Client: The target is a YraN family protein from Bifidobacterium.

Target sequence: MSFSSESSESSDGFRAAIRRDPNRPGADAPADGAGASTSPGTGFADPRLGRRDLGILGESLACDLLVDRGWRVIERNWRSRHGELDIIALDDDGYLVFVEVKTRRSTRFGTPAEAVTPRKQRHLRLASCEWLAEGRLGRTHHHGIRFDVMSITVSGGLPRATLLRGAF

Starting binder, an 81-residue minibinder: GIEEYRAQKRVLYAQIMNVHDRFMAEINRPIDQGDPDARARKKARLVELADQWAALDEQYEAVHAQLRALLAALGLPPEDD

Structure prediction before any mutation:
């Protein structure tokens, strides 16, 4: 996605990248259509991207989108013996949220499966417990814990993100 | 047989969910402001619950592996988890 000011539709793809939860009063959508701190669409069109690089860009986009919504990212890519936590954040309502990022190119099998497998769910829950047990949240208060999925689909080099709140 | 392994997995899954519920209850329990060791004790309880969970998950995976091996030996389709 390009953020050069004169281009036609590139800014719409950027702004349409995240769905708002109608039950969560949030700040108004940013008036700034040109990604203020980063250019999340940059690099997704590179034909040399492997699957690993696509995932790295997807995680970066996910973090930028969450921060733009007023979430506070606490930690990224935390590893335990039982799994890896992609993004750990406080949402704007004070919930501690573990966000799993799933990034793929648009392919012939249509919309990607949003479901995290039962095995992956168990491992993510165990990893989140290990993270919490290490005291890494510190003295920060939270109202509860939630597991979200950020599904990112790249079509024509443009990312589209959907946040599935409470996915499991 | 097959149904015995499935029953074992259901029991272990219920135990895992019980530990999960106890972990979440401990996370949400307020810190006793009058106890200078409250955070350390909360951490110790969470570590113990995480260890219990890990042990149960290991047992679940072992039973699942036995079920998959039995299905393969019988020429039946594998089960997902």
């Amino acid at each position: 996605m390009s953020f050069s000011s004169e281009s036609s539709e590139s800014s719409d793809g950027f702004r349409a990248a995240i769905r708002r939860d109608p039950n969560r009063p949030g700040a108004d959508a940013p008036a700034d259509g040109a990604g203020a701190s980063t250019s999340p669409g940059t690099g997704f069109a590179d034909p040399r991207l492997g699957r690993r690089d696509l995932g790295i860009l997807g995680e970066s986009l996910a973090c930028d989108l969450l921060v733009d919504r007023g979430w506070r990212v606490i930690e990224r890519n935390w590893r335990s013996r039982h799994g890896e936590l992609d993004i750990i954040a406080l949402d704007d309502d004070g919930y501690l949220v573990f966000v799993e990022v799933k990034t793929r190119r648009s392919t012939r099998f249509g919309t990607p499966a949003e479901a995290v497998t039962p095995r992956k769910q168990r491992h993510l829950r165990l990893a989140s417990c290990e993270w919490l047990a290490e005291g890494r949240l510190g003295r920060t208060h939270h109202h509860g814990i939630r597991f979200d999925v950020m599904s990112i689909t790249v079509s024509g080099g443009l990312p589209r993100a959907t946040l599935l709140r409470g996915a499991f | 047989g097959i149904e015995e392994y499935r029953a074992q997995k259901r029991v272990l899954y219920a135990q895992i969910m019980n530990v999960h519920d106890r972990f979440m209850a401990e996370i949400n329990r307020p810190i006793d402001q009058g106890d200078p060791d409250a955070r350390a004790r909360k951490k110790a309880r969470l570590v113990e619950l995480a260890d219990q969970w890990a042990a149960l998950d290991e047992q679940y995976e072992a039973v699942h592996a036995q079920l998959r091996a039995l299905l393969a030996a019988l020429g039946l389709p594998p089960e997902d988890d």

Nobody has measured binding here; the structures and the effects discussed are all outputs of a structure prediction model. The first variant changes Ala54, in the binder's second helix, to Gly. How does it fare?

Consultant: Ala54 to Gly is computed to be neutral, so the starting design remains the baseline. In that design, the small methyl group of Ala54 rests against the target's His82. Gly54 has no side chain and keeps only a faint touch on His82 and Leu126. The modelled pose shifts a little, and the binder's His20 now packs against the target's Arg125. A methyl group offers little surface, which probably explains why its loss costs so little.

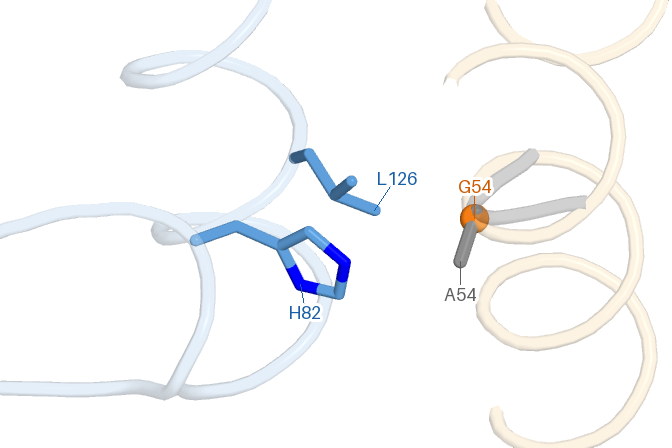
Ala54 to Gly, with the old side chain in gray, the new residue in orange and the target's His82 and Leu126 in blue. Only one of the repeated predictions is pictured each time, with dashes for its possible hydrogen bonds; the description keeps to bonds found in a majority of the models.

Client: The next variant carries two mutations in the second helix: Ala50 to Ile and Asp57 to Glu. What do they do together?

Consultant: Together they are computed to be favorable, and both enter the baseline. Ala50 only grazes the target's Leu126, whereas Ile50 packs on Leu126, Cys129 and Glu130. At position 57, the acid is kept and its side chain grows longer: Glu57 still forms a salt bridge with the target's Arg122 and now packs on it too. The pose also shifts, bringing the binder's Tyr13 against Arg122. The added nonpolar surface of Ile50 is a plausible source of the gain, but the pair is not separated here, so neither mutation can claim it.

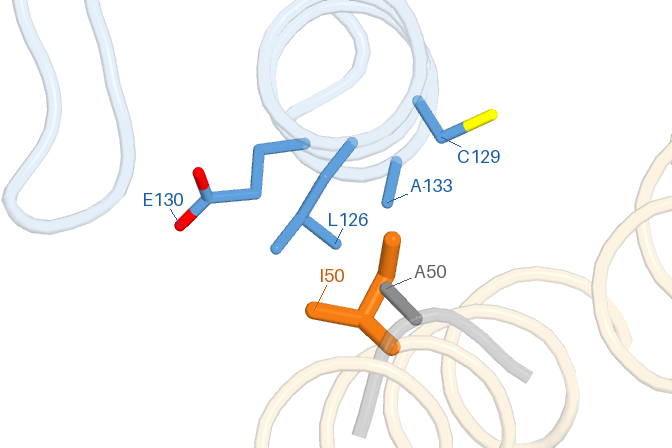
Ala50 to Ile, shown with the target's Leu126, Cys129, Glu130 and Ala133.

Client: Now the first helix. His20 becomes Phe, close to the target's Arg125. Does the baseline change?

Consultant: It does: His20 to Phe is computed to be favorable, and Phe20 is carried forward. His20 makes only marginal contact with Arg125. Phe20 packs on both Arg125 and Cys129, and elsewhere the binder's Glu57 gains packing and a hydrogen bond with the target's His123. The likely reason is that a nonpolar aromatic ring suits this spot, where it can cover Cys129 and lie against the long side chain of Arg125, better than a polar imidazole does.

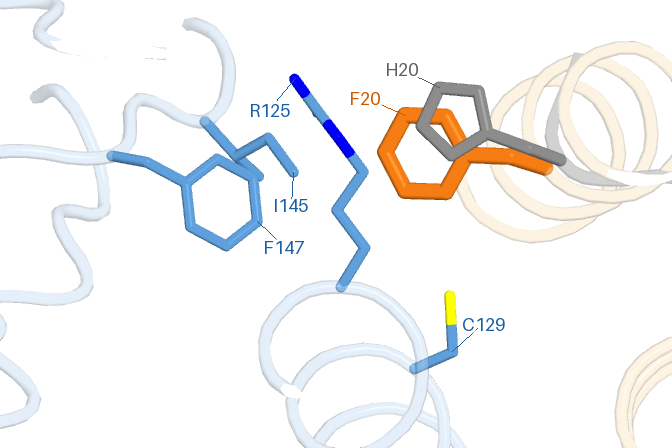
His20 to Phe, shown with the target's Arg125, Cys129, Ile145 and Phe147.

Client: Trp53 sits in the second helix, packed on the target's Arg125, Leu126 and Cys129. What happens with Trp53 to Tyr?

Consultant: This mutation is computed to be strongly favorable, and Tyr53 joins the baseline. The smaller ring gives up Cys129 but still packs on Arg125 and Leu126. It adds packing on Arg122, and its side chain forms a hydrogen bond to that residue's backbone. Around it, the binder's Phe20 reaches the target's Phe147, Lys43 packs on Ala133, and Glu61 exchanges a salt bridge with Arg122 for a hydrogen bond to His123. A less bulky side chain may simply fit better here; the contacts alone do not show whether size or the new hydrogen bond matters more.

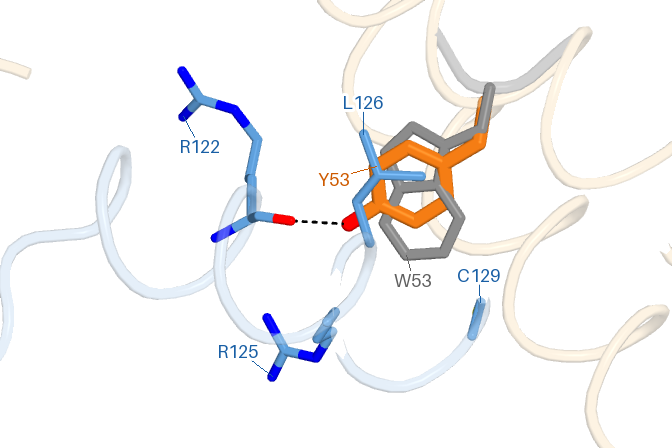
Trp53 to Tyr, shown with the target's Arg122, Arg125, Leu126 and Cys129.

Client: Back in the first helix, Met17 packs on the target's Arg125. What if it becomes Gly?

Consultant: Met17 to Gly is computed to be neutral, and the baseline keeps Met17. Gly17 has no steady contact with the target, and the binder's Lys43 also loses its packing on Ala133. Since removing the whole side chain changes so little, the Met17 contact is probably a minor one, perhaps because Arg125 has other binder residues around it.

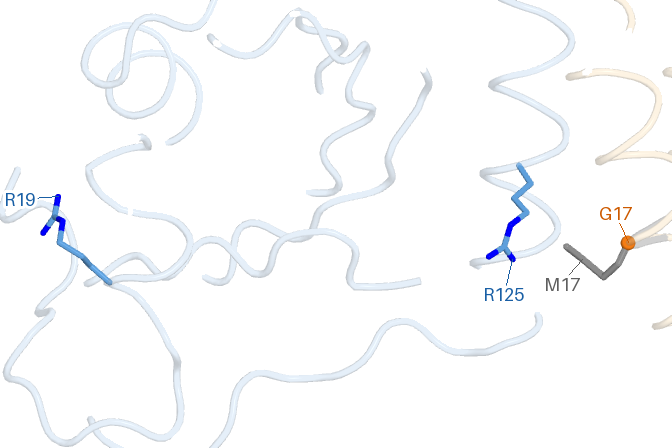
Met17 to Gly, shown with the target's Arg19 and Arg125.

Client: Position 53 again: Tyr53 to Arg. It trades an aromatic ring for a long, positively charged chain. What is the result?

Consultant: The result is computed to be strongly unfavorable, so Tyr53 stays. Arg53 still packs on Arg125 and Leu126, but it loses the hydrogen bond to the backbone of Arg122 and sets its positive charge close to that of Arg125. The pose shifts: Tyr13 comes away from Arg122, while Met17 and Phe20 come away from Arg125. A new salt bridge between the binder's Lys43 and the target's Glu134 does not make up for this. Repulsion between like charges is the likeliest cause.

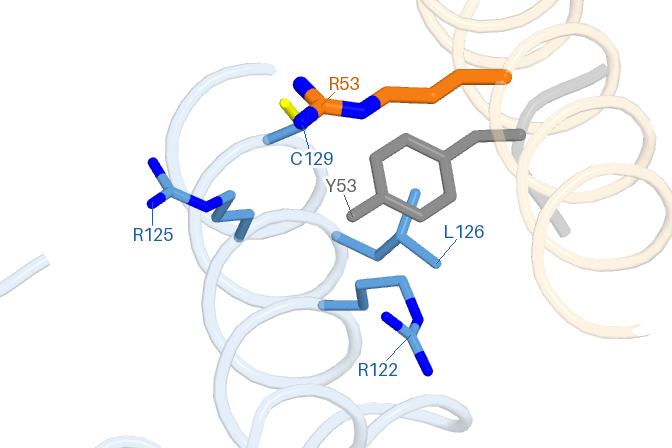
Tyr53 to Arg, shown with the target's Arg122, Arg125, Leu126 and Cys129.

Client: Ile16, in the first helix, lies at the margin of the interface near the target's Arg122. Does Ile16 to Leu matter?

Consultant: Not by this prediction: the mutation is computed to be neutral, and Ile16 is retained. Leu16 is the same size and equally nonpolar, and like Ile16 it makes only slight contact with Arg122. Tyr53 no longer packs on Arg125, nor Ala54 on His82, yet the overall result holds. Such a close swap at the margin would be expected to change little.

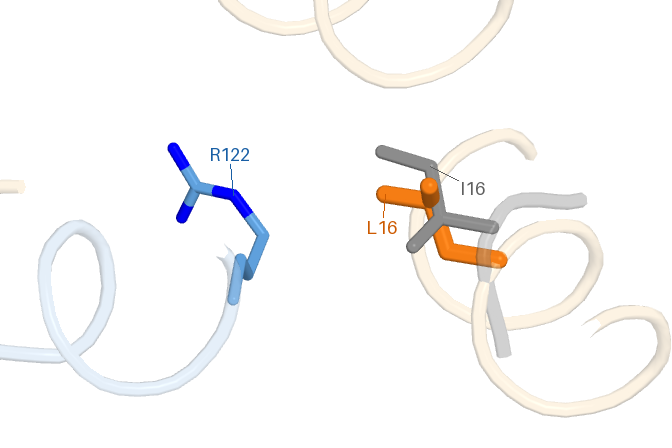
Ile16 to Leu, shown with the target's Arg122.

Client: Another pair in the second helix: Lys43 to Phe with Tyr53 to Met. Both new side chains are uncharged. How does the pair come out?

Consultant: The pair is computed to be strongly unfavorable, and neither mutation is kept. In the baseline, Lys43 packs on the target's Ala133, and Tyr53 contacts Arg122, Arg125 and Leu126. In the variant, Phe43 packs on Cys129 and Glu130, while Met53 keeps only Arg125. The binder also takes up a different pose, so the contacts cannot be compared one for one. Which mutation is responsible, or whether it takes both, stays open.

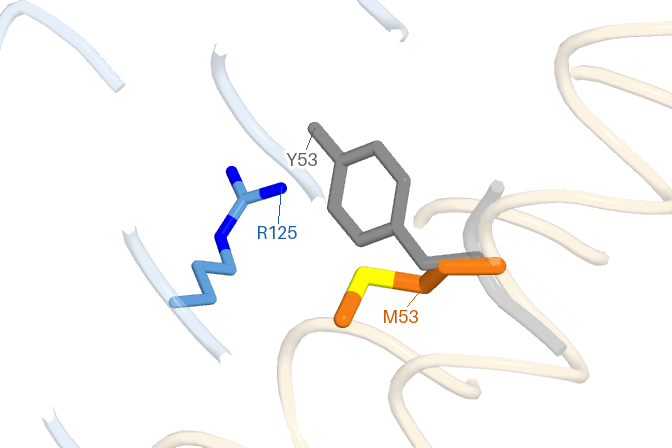
Tyr53 to Met, with the old binder laid onto the new pose and the target's Arg125 shown.

Client: Then take position 53 alone: Tyr53 to Leu, which is nonpolar but has no ring and no hydroxyl.

Consultant: Tyr53 to Leu is computed to be neutral, and the baseline keeps Tyr53. Leu53 gives up the hydrogen bond and the packing on Arg122 and Arg125, but it holds on to Leu126 and adds Cys129. This suggests that the hydrogen bond is not essential, and that a moderately sized, uncharged side chain covering Leu126 can be enough here.

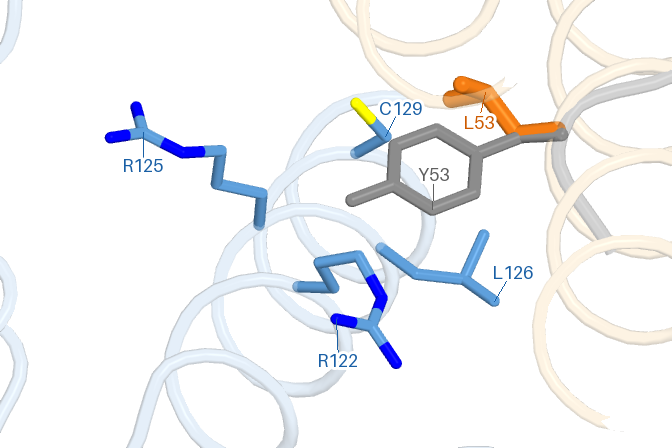
Tyr53 to Leu, shown with the target's Arg122, Arg125, Leu126 and Cys129.

Client: Ile16 only grazes Arg122. What if Ile16 becomes Trp, which has far more surface to offer?

Consultant: Despite the extra surface, this variant is computed to be unfavorable, and Ile16 stays. Trp16 does pack on the target's Arg122 and Arg125. Meanwhile, Tyr13 loses Arg122, Ala54 loses His82, and Glu61 swaps its hydrogen bond with His123 for a salt bridge with Arg122. The large ring system probably crowds its neighbors, so that its own contacts come at their expense.

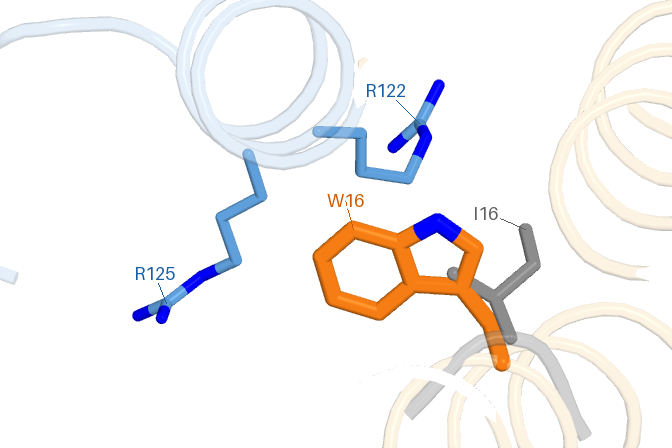
Ile16 to Trp, shown with the target's Arg122 and Arg125.

Client: Leu46, in the second helix, packs on the target's Ala133. How does Leu46 to Met compare?

Consultant: It is computed to be neutral, and Leu46 remains. Met46 packs on Ala133 just as Leu46 does, although Phe23 and Lys43 lose their own contacts with that residue and Ala54 moves off His82. Both side chains are nonpolar and similar in size, which may be all this position asks.

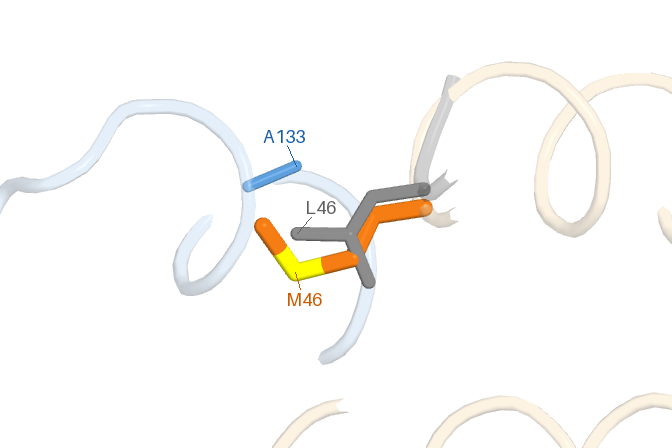
Leu46 to Met, shown with the target's Ala133.

Client: Tyr13, in the first helix, packs on Arg122. What does cutting it back to Ala do?

Consultant: Tyr13 to Ala is computed to be neutral, so the baseline is unchanged. Ala13 has no steady contact with the target. Glu61 gains a salt bridge with Arg122 but loses its hydrogen bond to His123, and Ala54 loses His82. That new salt bridge may offset the missing ring.

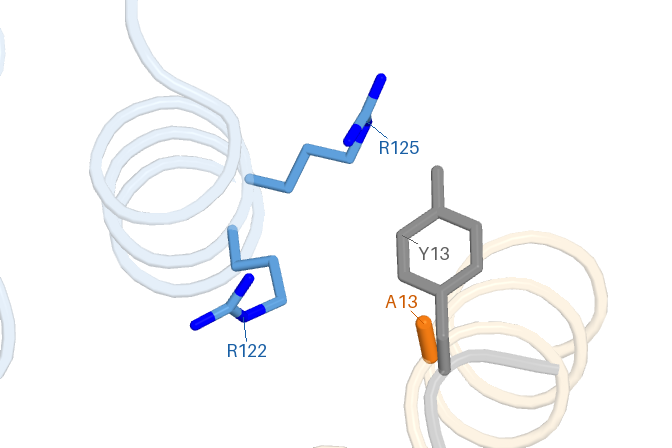
Tyr13 to Ala, shown with the target's Arg122 and Arg125.

Client: Tyr60 also packs on Arg122, from the second helix. Does its hydroxyl count for anything in Tyr60 to Phe?

Consultant: Apparently not, as the mutation is computed to be neutral; Tyr60 is kept. Phe60 packs on Arg122 as before, and Tyr60 shows no hydrogen bond to the target that could be lost. The ring itself probably supplies what contact there is.

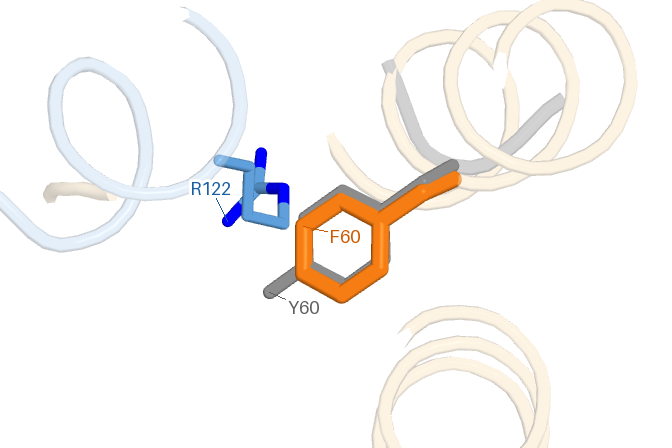
Tyr60 to Phe, shown with the target's Arg122.

Client: Next, Phe20 to Gln and Tyr53 to Arg together, one in each helix. What is the outcome?

Consultant: The double variant is computed to be strongly unfavorable, and the baseline stands. Phe20 packs on the target's Arg125, Cys129, Ile145 and Phe147, whereas Gln20 only grazes Arg125. Arg53 again brings positive charge close to Arg125, and the binder settles in a different pose. Arg53 is strongly unfavorable on its own, so this result does not reveal how much Gln20 adds.

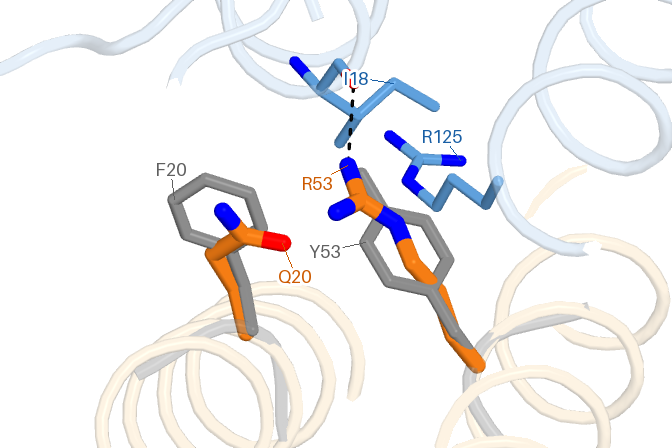
Phe20 to Gln and Tyr53 to Arg, with the old binder laid onto the new pose and the target's Ile18 and Arg125 shown.

Client: The last variant alters two acids in the second helix: Glu57 to Asp and Glu61 to Val.

Consultant: Together they are computed to be neutral, and both glutamates stay. Asp57 keeps the salt bridge with Arg122 but loses the contacts Glu57 has with His123. Val61 loses the salt bridge with Arg119 and the hydrogen bond to His123, leaving faint touches on Arg119 and Arg122. The surviving salt bridge at position 57 may help the variant hold level.

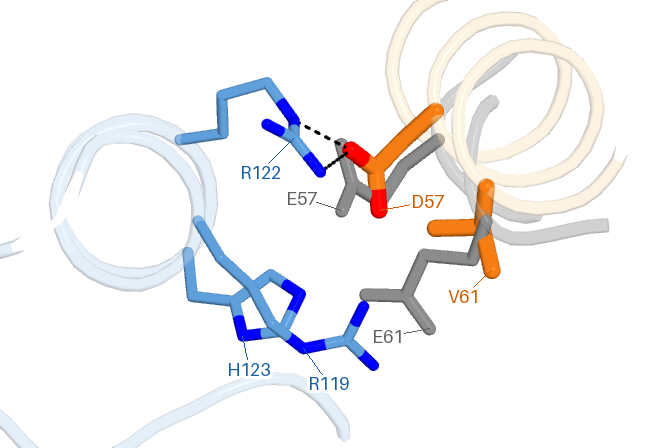
Glu57 to Asp and Glu61 to Val, shown with the target's Arg119, Arg122 and His123.

Client: Which design stands at the end?

Consultant: The overall best is the start plus four mutations: His20 to Phe, Ala50 to Ile, Trp53 to Tyr and Asp57 to Glu. Relative to the start, it is computed to be strongly favorable, with a confidently predicted interface.

Final design: GIEEYRAQKRVLYAQIMNVFDRFMAEINRPIDQGDPDARARKKARLVELIDQYAALEEQYEAVHAQLRALLAALGLPPEDD

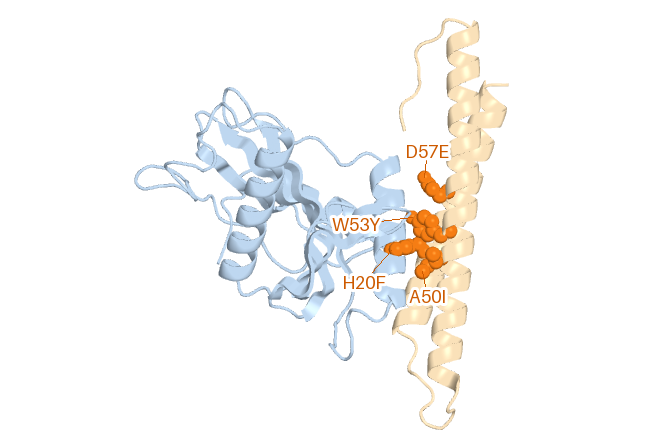
The whole final complex, with the target in pale blue, the binder in pale orange and the side chains that differ from the start as orange spheres.

Client: So what does this target want from a binder?

Consultant: The predictions favor two helices that cover a nonpolar patch and meet the positive charge beside it. For the patch around Cys129, Leu132, Ala133, Ile145 and Phe147, the binder supplies Phe20, Phe23, Met24, Ile27, Leu46 and Ile50. Phe at position 20 is favored over His, and Met can replace Leu at 46. Ile50 looks suitable, though its gain is shared with Glu57.

Position 53 is the most sensitive one tested. It favors Tyr or Leu over Trp, and Arg should be avoided there, next to Arg125. Met53 is in doubt, having been tried only alongside Phe43.

Near Arg119 and Arg122, acids make sense: Glu57, Glu61 and Asp81 all form salt bridges in the final model. Asp also seems acceptable at 57, and Glu61 may be dispensable, but those two changes were only tried together. At the edge, position 16 accepts Ile or Leu but not the bulk of Trp. Positions 13, 17, 54 and 60 tolerate the single changes tried, so they look like poor places to seek large gains. More contact is not always better: Trp16 adds its own and still loses ground.